Mutating an antibody Fv against a YlxR family protein

The target is a YlxR family protein from Propionibacteriaceae, possibly a single domain of it: MPTRTCVGCRVAAEQDELTRIVVSDGVFIVDAARRLPGRGAYVHPGCVAQAIRSRGVQRTLKVAAVPSDQLDELLRGLAAGSAV

The starting Fv, numbered sequentially along each chain: VH: DVQLQESGPSLVKPSQTLSLTCSVTGDSVTSGQWSWIRKFPGNRLEYMGYVFKSGRTFYNPSLKSRISITRDTSKNQYYLDLNSVTTEDTATYYCANRSLDYWGQGTLVTVSA VL: DIVLTQSPATLSVTPGNSVSLSCRASQSIFLNVHWYQQKSHESPRLLIKYASIRDSGIPSRFRGRGRGTRFRLSINSVETEDFGMYFCQQDFGQLLTFGGGTKLEIK

A model of the two together, with the target as the first chain:
């Protein structure tokens, strides 16, 4: 069973239980169907706010040096959708 | 190459449990993520929930207290149980994979006294 | 919940003419919109994934575009087999939701 480390809480989980974020053609996408190629950042739905604070998505996708308002908006949208 | 087929009763009485089976071929029920969707009269579609590869589930909050999705690996099947049904649960029920690119044929379930 | 609003509810077209169907999201879903066709007595069929990518075997007359909150499905030169229901669907949120559908019917 493939596992991935959540970029928010840094705990390993089965990858199908994590939200996957990829970059594709310069655009960040939530890849719910896991159909897009490339490196993914994985986060529990409840850990998005923590991942924003730690910048775990940017580090994992190797985009920390490139500002992205689109990624920031995407992450805020995910955090709002998972607010519990 | 993945095929899904719903089976179960076409008529259920109010207050009973609606129980449906989805038979999976072309993939193992433990190798994929599997969901239930329903279409009400008037063409409104509602996503009901899914089961992860681990066996954990996610349910639509509107159904959370009434819905159960389970699997049987020996039969390569997964199931929907919807408790305490009313006439408002009359719909065509579909099984599908999580990403909704493989669907069963659908089965009409009528809830009527 | 992410609400998808489709318009128009019904679209009448003569075969050979082109149409465009609209889907609007209540919040940005970026590219996480997918389009389905459902004909009478059939299950839904995936047409377009991630706003613009045709699924395997889908004719090129089907085209999707948009991002953010506004999305469109175009059908060039409608054929008689294209009549039926069309739904948009989002998977940005954990709870998947569908639009209310557009019925494409013969004029």
């Amino acid at each position: 069973m493939p596992t991935r480390t959540c970029v928010g809480c840094r705990v390993a989980a089965e990858q199908d239980e994590l939200t996957r974020i990829v970059v594709s053609d310069g655009v960040f996408i939530v890849d719910a169907a896991r159909r897009l190629p490339g490196r993914g950042a994985y986060v529990h739905p409840g850990c998005v706010a923590q991942a924003i604070r730690s910048r775990g998505v940017q580090r994992t996708l190797k985009v920390a040096a490139v500002p992205s308002d689109q990624l920031d908006e995407l992450l805020r949208g995910l955090a709002a959708g998972s607010a519990v | 190459d993945v095929q899904l087929q719903e089976s179960g009763p076409s008529l259920v009485k109010p207050s009973q449990t609606l129980s449906l089976t989805c038979s999976v071929t072309g993939d193992s029920v433990t190798s994929g993520q599997w969901s239930w969707i329903r279409k009400f009269p008037g063409n409104r579609l509602e996503y009901m929930g899914y089961v992860f590869k681990s066996g954990r589930t996610f349910y639509n909050p509107s159904l959370k207290s009434r819905i159960s999705i389970t699997r049987d690996t020996s039969k390569n099947q997964y199931y929907l149980d919807l408790n305490s049904v009313t006439t408002e649960d009359t719909a065509t029920y579909y099984c599908a994979n999580r990403s909704l690119d493989y669907w069963g044929q659908g089965t009409l379930v009528t809830v009527s006294a | 919940d992410i609400v998808l609003t489709q318009s128009p509810a019904t679209l009448s077209v003569t075969p050979g003419n082109s149409v465009s169907l609209s889907c609007r999201a209540s919040q940005s879903i970026f590219l996480n919109v997918h389009w389905y066709q459902q004909k009478s007595h059939e299950s839904p069929r995936l047409l377009i994934k991630y706003a613009s990518i045709r699924d395997s075997g889908i004719p090129s007359r089907f085209r999707g575009r948009g991002r953010g909150t506004r999305f469109r499905l175009s059908i060039n030169s409608v054929e008689t087999e294209d009549f039926g229901m069309y739904f948009c669907q989002q998977d940005f949120g954990q709870l998947l939701t569908f639009g209310g559908g557009t019925k494409l019917e013969i004029k």

All structures and binding effects here are predicted by computer, not measured at the bench.

Trial 1. Problem: The heavy chain takes Q to E at position 33, R to N at 56, S to R at 99 and D to E at 101. Q33 lies against target D16 and S99 against target A33, while R56 and D101 form salt bridges with target E17 and R35. Any binding penalty? Solution: Yes, a predicted penalty. R99 hydrogen-bonds to the target backbone, but both salt bridges vanish and E33 puts a negative charge beside D16. Poorer charge matching probably outweighs the gain, and the starting design remains the parent sequence.

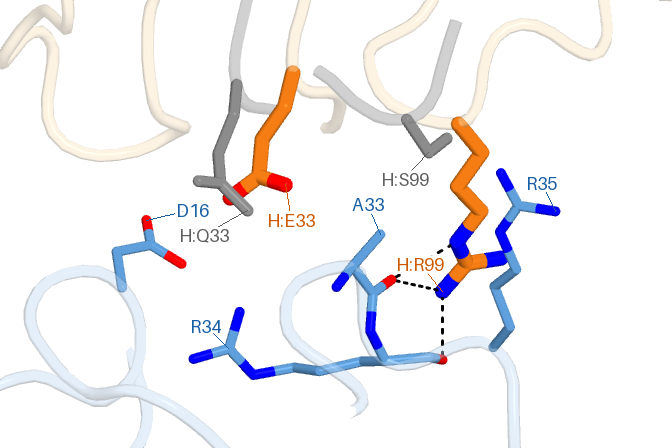
Heavy-chain S to R at 99 and Q to E at 33 near target D16, A33, R34 and R35, with old side chains gray, new ones orange and target residues blue. Only one of the repeated predictions is pictured each time, with dashes for its possible hydrogen bonds; the description keeps to bonds found in a majority of the models.

Trial 2. Problem: Suppose we swap in heavy-chain R to E at position 98, S to W at 99 and D to E at 101, plus light-chain F to W at 92. R98 has no stable contact, S99 touches target A33, D101 pairs with target R35, and F92 nestles against target V30, L74, G77 and L78. Would that upgrade binding? Solution: No, it is a large predicted downgrade. No reliable complex emerges. Two bulky tryptophans may crowd the interface, but no single mutation can be blamed.

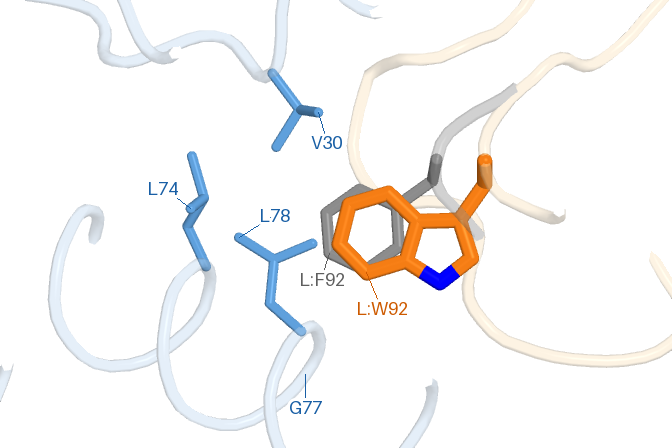
Light-chain F to W at 92, with target V30, L74, G77 and L78.

Trial 3. Problem: Heavy-chain S99, in CDR-H3, touches target A33. Does S to R at position 99, on its own, compromise binding? Solution: No, it is predicted to match the parent sequence, which stays. R99 leans on target R35 and makes a backbone hydrogen bond to it, perhaps offset by bringing two positive side chains together. This suggests the penalty in trial 1 involves the other mutations.

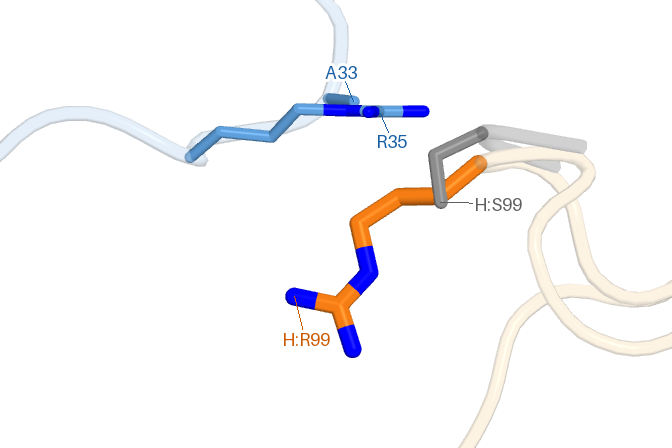
Heavy-chain S to R at 99, with target A33 and R35.

Trial 4. Problem: Take heavy-chain K to Y at position 53 and R to K at 56, with light-chain D to T at 91 and F to L at 92. The old residues meet target D16, E17, A32 and the hydrophobic patch around L74, respectively. Is this neutral for binding? Solution: No, it is predicted to be severely detrimental. The Fv finds no dependable placement on the target. Four contact residues change together, so the cause is unresolved.

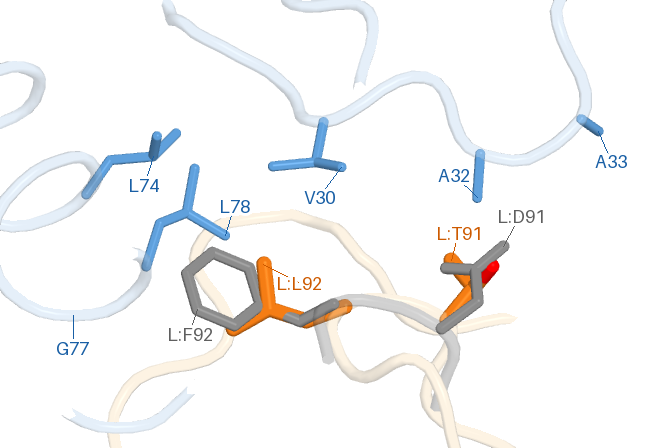
Light-chain F to L at 92 and D to T at 91, with target V30, A32, A33, L74, G77 and L78.

Trial 5. Problem: Heavy-chain K53, in CDR-H2, rests against target D16 and shares a backbone hydrogen bond with it. Should K to R at position 53 go into the affinity-maturation round? Solution: Yes; it is predicted to boost binding and enters the parent sequence. R53 keeps those contacts, adds a salt bridge to D16 and reaches target M1. Heavy-chain Q33 gains a hydrogen bond to D16, though heavy-chain S54 loses one to target E17. Arginine's broad guanidinium group likely engages the carboxylate better than lysine's amine.

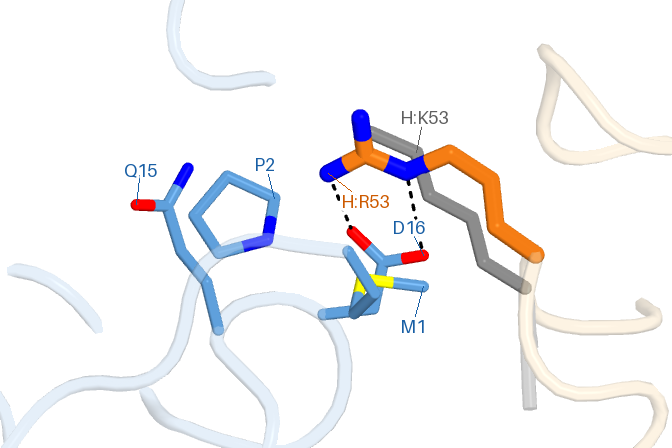
Heavy-chain K to R at 53, with target M1, P2, Q15 and D16.

Trial 6. Problem: Consider heavy-chain F to S at position 52, R to K at 56 and D to F at 101, with light-chain F to L at 30. F52 covers target D16 and E17, R56 pairs with E17, D101 currently lacks a stable contact, and F30 spans target Q70, E73 and L74. Is there a cost to binding? Solution: Yes, a heavy predicted cost. The Fv shifts on the target. K56 keeps the salt bridge and F101 finds no partner, while S52 only grazes D16 and L30 retains just L74. Shrinking two aromatic residues at once plausibly removes too much contact surface.

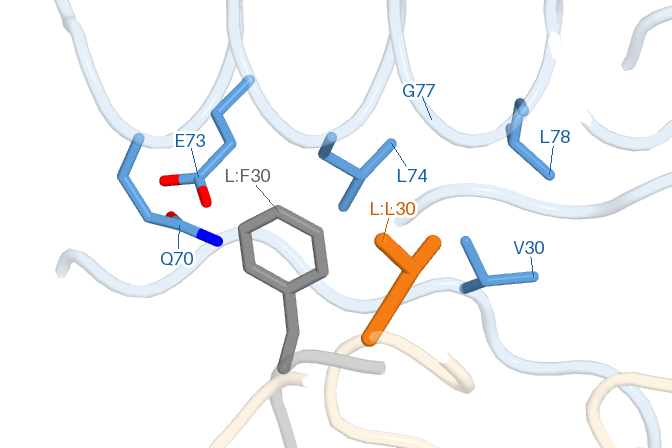
Light-chain F to L at 30, with target Q70, E73, L74 and their neighbors.

Trial 7. Problem: Suppose we introduce heavy-chain F to Y at position 58 and light-chain Y to L at 50. F58 has no regular target contact; Y50, in CDR-L2, lies on target I29 and L36 and hydrogen-bonds to target D31. Is that an upgrade? Solution: Yes, a predicted upgrade, and both join the parent sequence. Y58 still makes no lasting contact, L50 keeps only L36, and light-chain K49 settles against target R35. Leucine may suit this hydrophobic spot, but the contacts do not explain the gain, and neither mutation is tested alone.

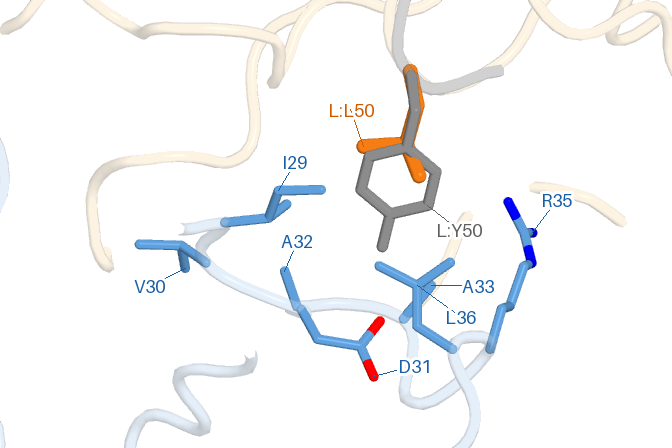
Light-chain Y to L at 50, with the target stretch from I29 to L36.

Trial 8. Problem: Heavy-chain Q33 hydrogen-bonds to target D16 and heavy-chain S99 touches target A33; light-chain F30 covers target Q70, E73 and L74, and light-chain L31 meets target I29. Do Q to E at position 33, S to A at 99, F to T at 30 and L to I at 31 compromise binding? Solution: No, the prediction is about level, and the parent sequence stays. E33 leaves D16, A99 makes only glancing contacts and T30 keeps just L74. However, I31 adds target V27 and heavy-chain S54 hydrogen-bonds to D16, so gains may balance losses.

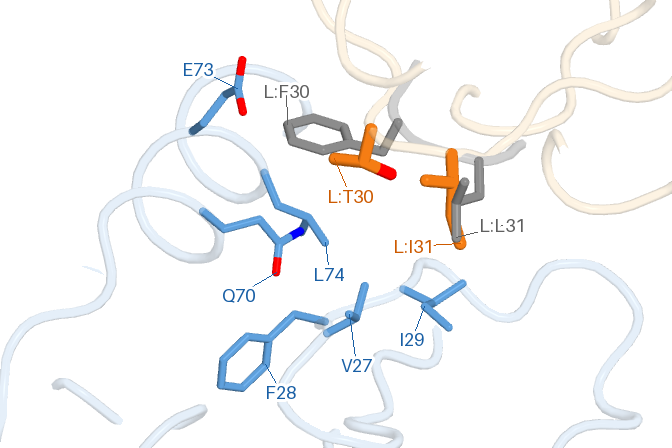
Light-chain F to T at 30 and L to I at 31, with target V27, F28, I29, Q70, E73 and L74.

Trial 9. Problem: Heavy-chain R53 touches target M1 and holds target D16 through a salt bridge and a backbone hydrogen bond. Is R to F at position 53 neutral? Solution: No, it is highly detrimental to predicted binding. F53 still touches both residues and keeps the backbone bond, but the salt bridge goes, as does the one from heavy-chain R56 to target E14. Filling the space is apparently not enough: this acidic site seems to want a positive charge.

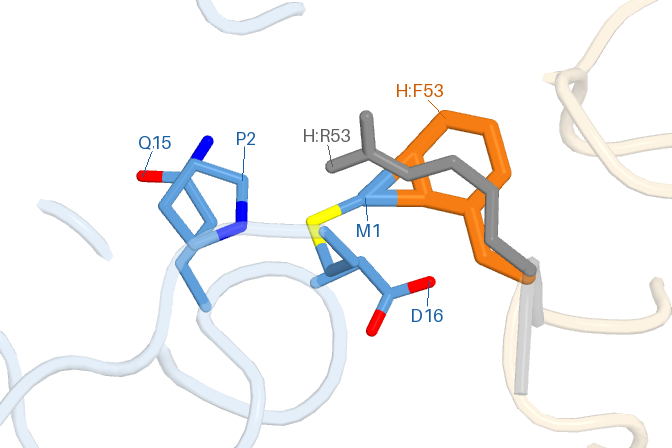
Heavy-chain R to F at 53, with target M1, P2, Q15 and D16.

Trial 10. Problem: Light-chain D91, in CDR-L3, sits against target A32. Should D to Y at position 91 go into the maturation round? Solution: No; it is predicted to undermine binding badly. No trustworthy complex forms in the model. Tyrosine may be too large here, or aspartate may support the loop's shape. Either way, a modest-looking contact proves sensitive to a single mutation.

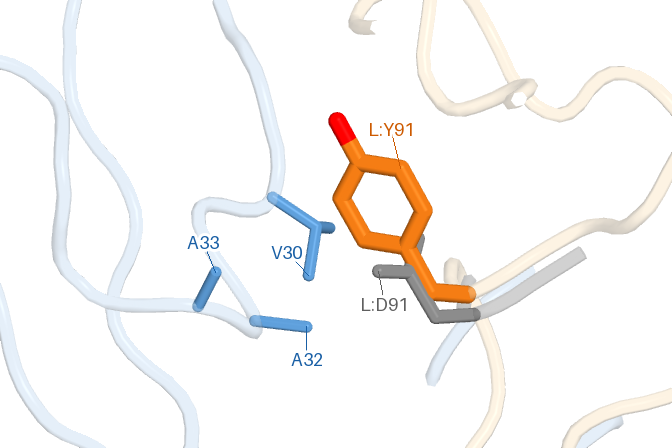
Light-chain D to Y at 91, with target V30, A32 and A33.

Trial 11. Problem: Now try heavy-chain S to A at position 54 and R to M at 56, with light-chain L to Y at 50 and D to L at 91. S54 hydrogen-bonds to target E14, R56 pairs with target E14 and E17, L50 touches target L36, and D91 touches target A32. Any penalty? Solution: Yes, a large predicted one, with the binding arrangement left uncertain. Given trial 10, replacing D91 is a suspect, although the two heavy-chain mutations also remove polar partners for the target's glutamates.

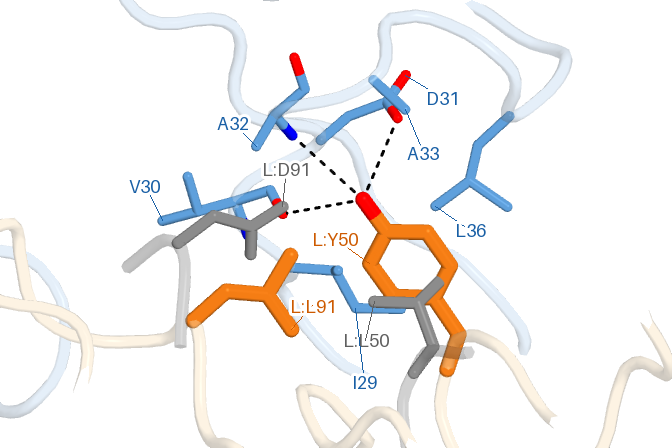
Light-chain L to Y at 50 and D to L at 91, with target I29, A32, L36 and nearby residues.

Trial 12. Problem: Heavy-chain R56 forms salt bridges with target E14 and E17, while light-chain framework K49 sits against the like-charged target R35. Suppose we swap in R to N at position 56 and K to D at 49. Would binding improve? Solution: No, the prediction is a downgrade. D49 does form a salt bridge with R35, but N56 offers only a hydrogen bond to E17. The exchange may be a net loss, or aspartate may sit poorly near the already acidic heavy-chain D101.

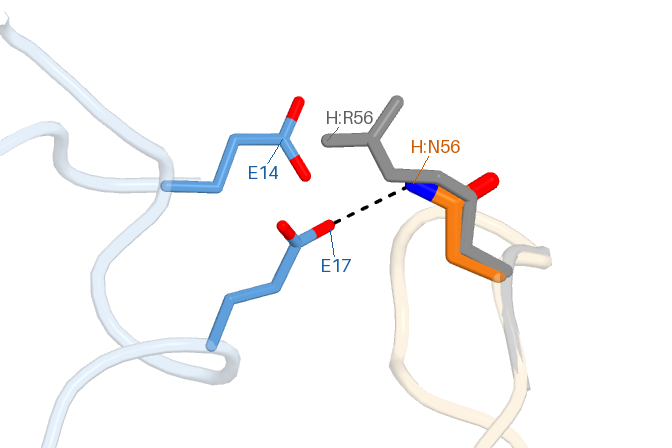
Heavy-chain R to N at 56, with target E14 and E17.

Trial 13. Problem: Heavy-chain D101 pairs with target R35, and light-chain Q94 rests on target P45. Do D to R at position 101 and Q to S at 94 compromise binding? Solution: Yes, predicted binding suffers. R101 has no persistent contact, and the shorter S94 only skims P45. Reversing the charge opposite R35 is a plausible cause, though the lost packing may contribute.

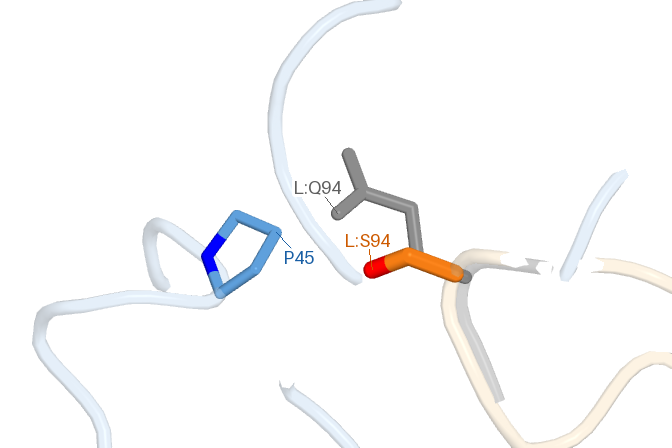
Light-chain Q to S at 94, with target P45.

Trial 14. Problem: Take heavy-chain F to L at position 52, S to F at 99 and D to E at 101, with light-chain K to A at 49. F52 covers target D16 and E17, S99 touches target A33, and both D101 and K49 face target R35. Is the set neutral? Solution: No, it is predicted to be beneficial, and all four enter the parent sequence. L52 keeps both contacts, F99 covers target A32 as well as A33, E101 lies along R35 while keeping the salt bridge, and A49 touches R35 without repelling it. Relieved repulsion and added nonpolar contact probably outweigh lost bonds to target E14, but the credit belongs to the set.

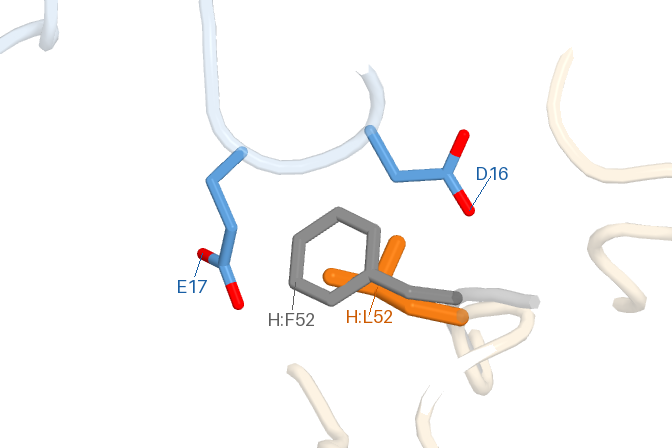
Heavy-chain F to L at 52, with target D16 and E17.

Trial 15. Problem: Heavy-chain R56 now lies along target E17 and forms a salt bridge with it. Should R to V at position 56 go into the maturation round? Solution: It is optional; predicted binding hardly moves, and R56 stays. V56 loses contact with the target, so this salt bridge seems dispensable here, perhaps because exposure to water weakens it. That cautions against blaming position 56 alone for earlier losses.

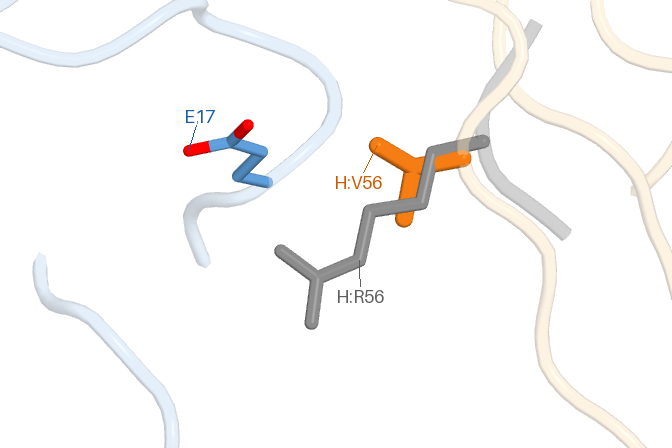
Heavy-chain R to V at 56, with target E17.

Trial 16. Problem: Heavy-chain F99 covers target A32 and A33. Any binding penalty from F to Y at position 99? Solution: None is predicted, and no bonus either, so F99 stays. Y99 covers the same alanines. The ring presumably does the work, with the hydroxyl finding no target partner.

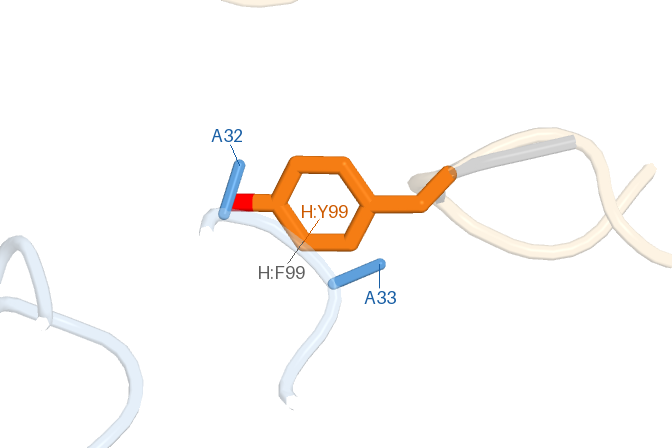
Heavy-chain F to Y at 99, with target A32 and A33.

Trial 17. Problem: Suppose we swap in heavy-chain F to P at position 99 and light-chain I to V at 53. F99 rests on target A32 and A33, while I53 just brushes target L36. Would that be an upgrade? Solution: No, a predicted downgrade. P99 keeps only A33, and V53 falls out of contact. Both side chains shrink, and proline may also constrain CDR-H3, but their effects cannot be separated.

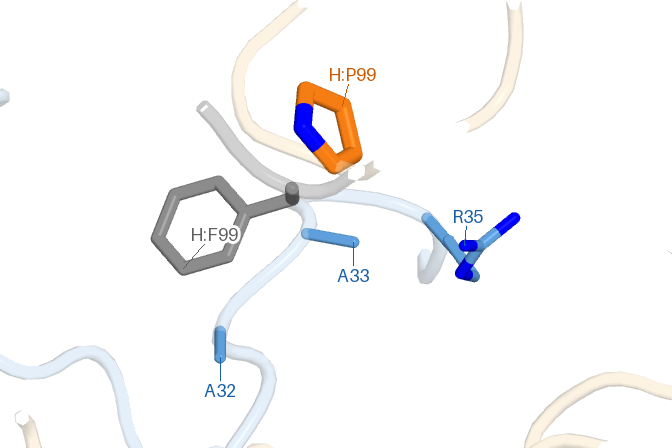
Heavy-chain F to P at 99, with target A32, A33 and R35.

The best design overall comes from trial 14 and is predicted to bind far better than the start, with a confidently modelled interface. It carries heavy-chain L52, R53, Y58, F99 and E101, and light-chain A49 and L50.

Its sequence is: VH: DVQLQESGPSLVKPSQTLSLTCSVTGDSVTSGQWSWIRKFPGNRLEYMGYVLRSGRTYYNPSLKSRISITRDTSKNQYYLDLNSVTTEDTATYYCANRFLEYWGQGTLVTVSA VL: DIVLTQSPATLSVTPGNSVSLSCRASQSIFLNVHWYQQKSHESPRLLIALASIRDSGIPSRFRGRGRGTRFRLSINSVETEDFGMYFCQQDFGQLLTFGGGTKLEIK

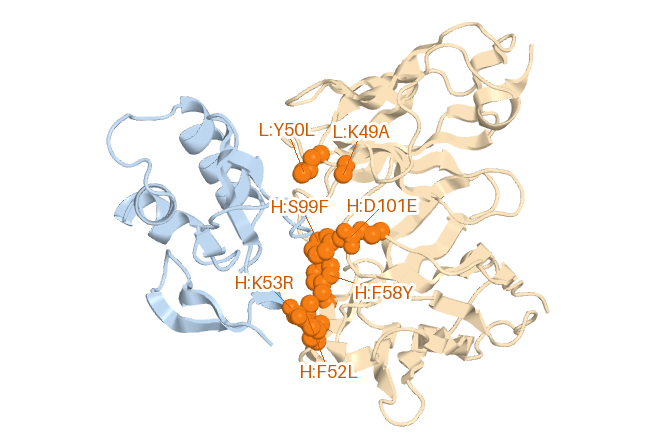
The final complex, with the target pale blue, the binder pale orange and side chains that differ from the start as orange spheres.

What does this target want from a binder? At target D16, the predictions favor arginine at heavy-chain 53, the only gain traced to a single mutation, supported by heavy-chain Q33, L52 and R98. Heavy-chain 56 is more forgiving in the final design. At target R35, they favor an acidic heavy-chain 101 alongside a small, uncharged light-chain 49. Target A32 and A33 accept either phenylalanine or tyrosine at heavy-chain 99.

Nonpolar light-chain residues carry much of the rest: L31 and L50 on target I29, L50 also on target L36, and F30 and F92 around target L74, with light-chain N32 hydrogen-bonding to the backbone of target V30. The predictions favor keeping light-chain D91 and F92, since every trial that replaces either fares far worse, though F92 never changes alone. They argue against an aromatic residue at heavy-chain 53 or light-chain 91 and, less directly, against a positive charge at heavy-chain 101, proline at heavy-chain 99, or shrinking heavy-chain 52 and light-chain 30 together.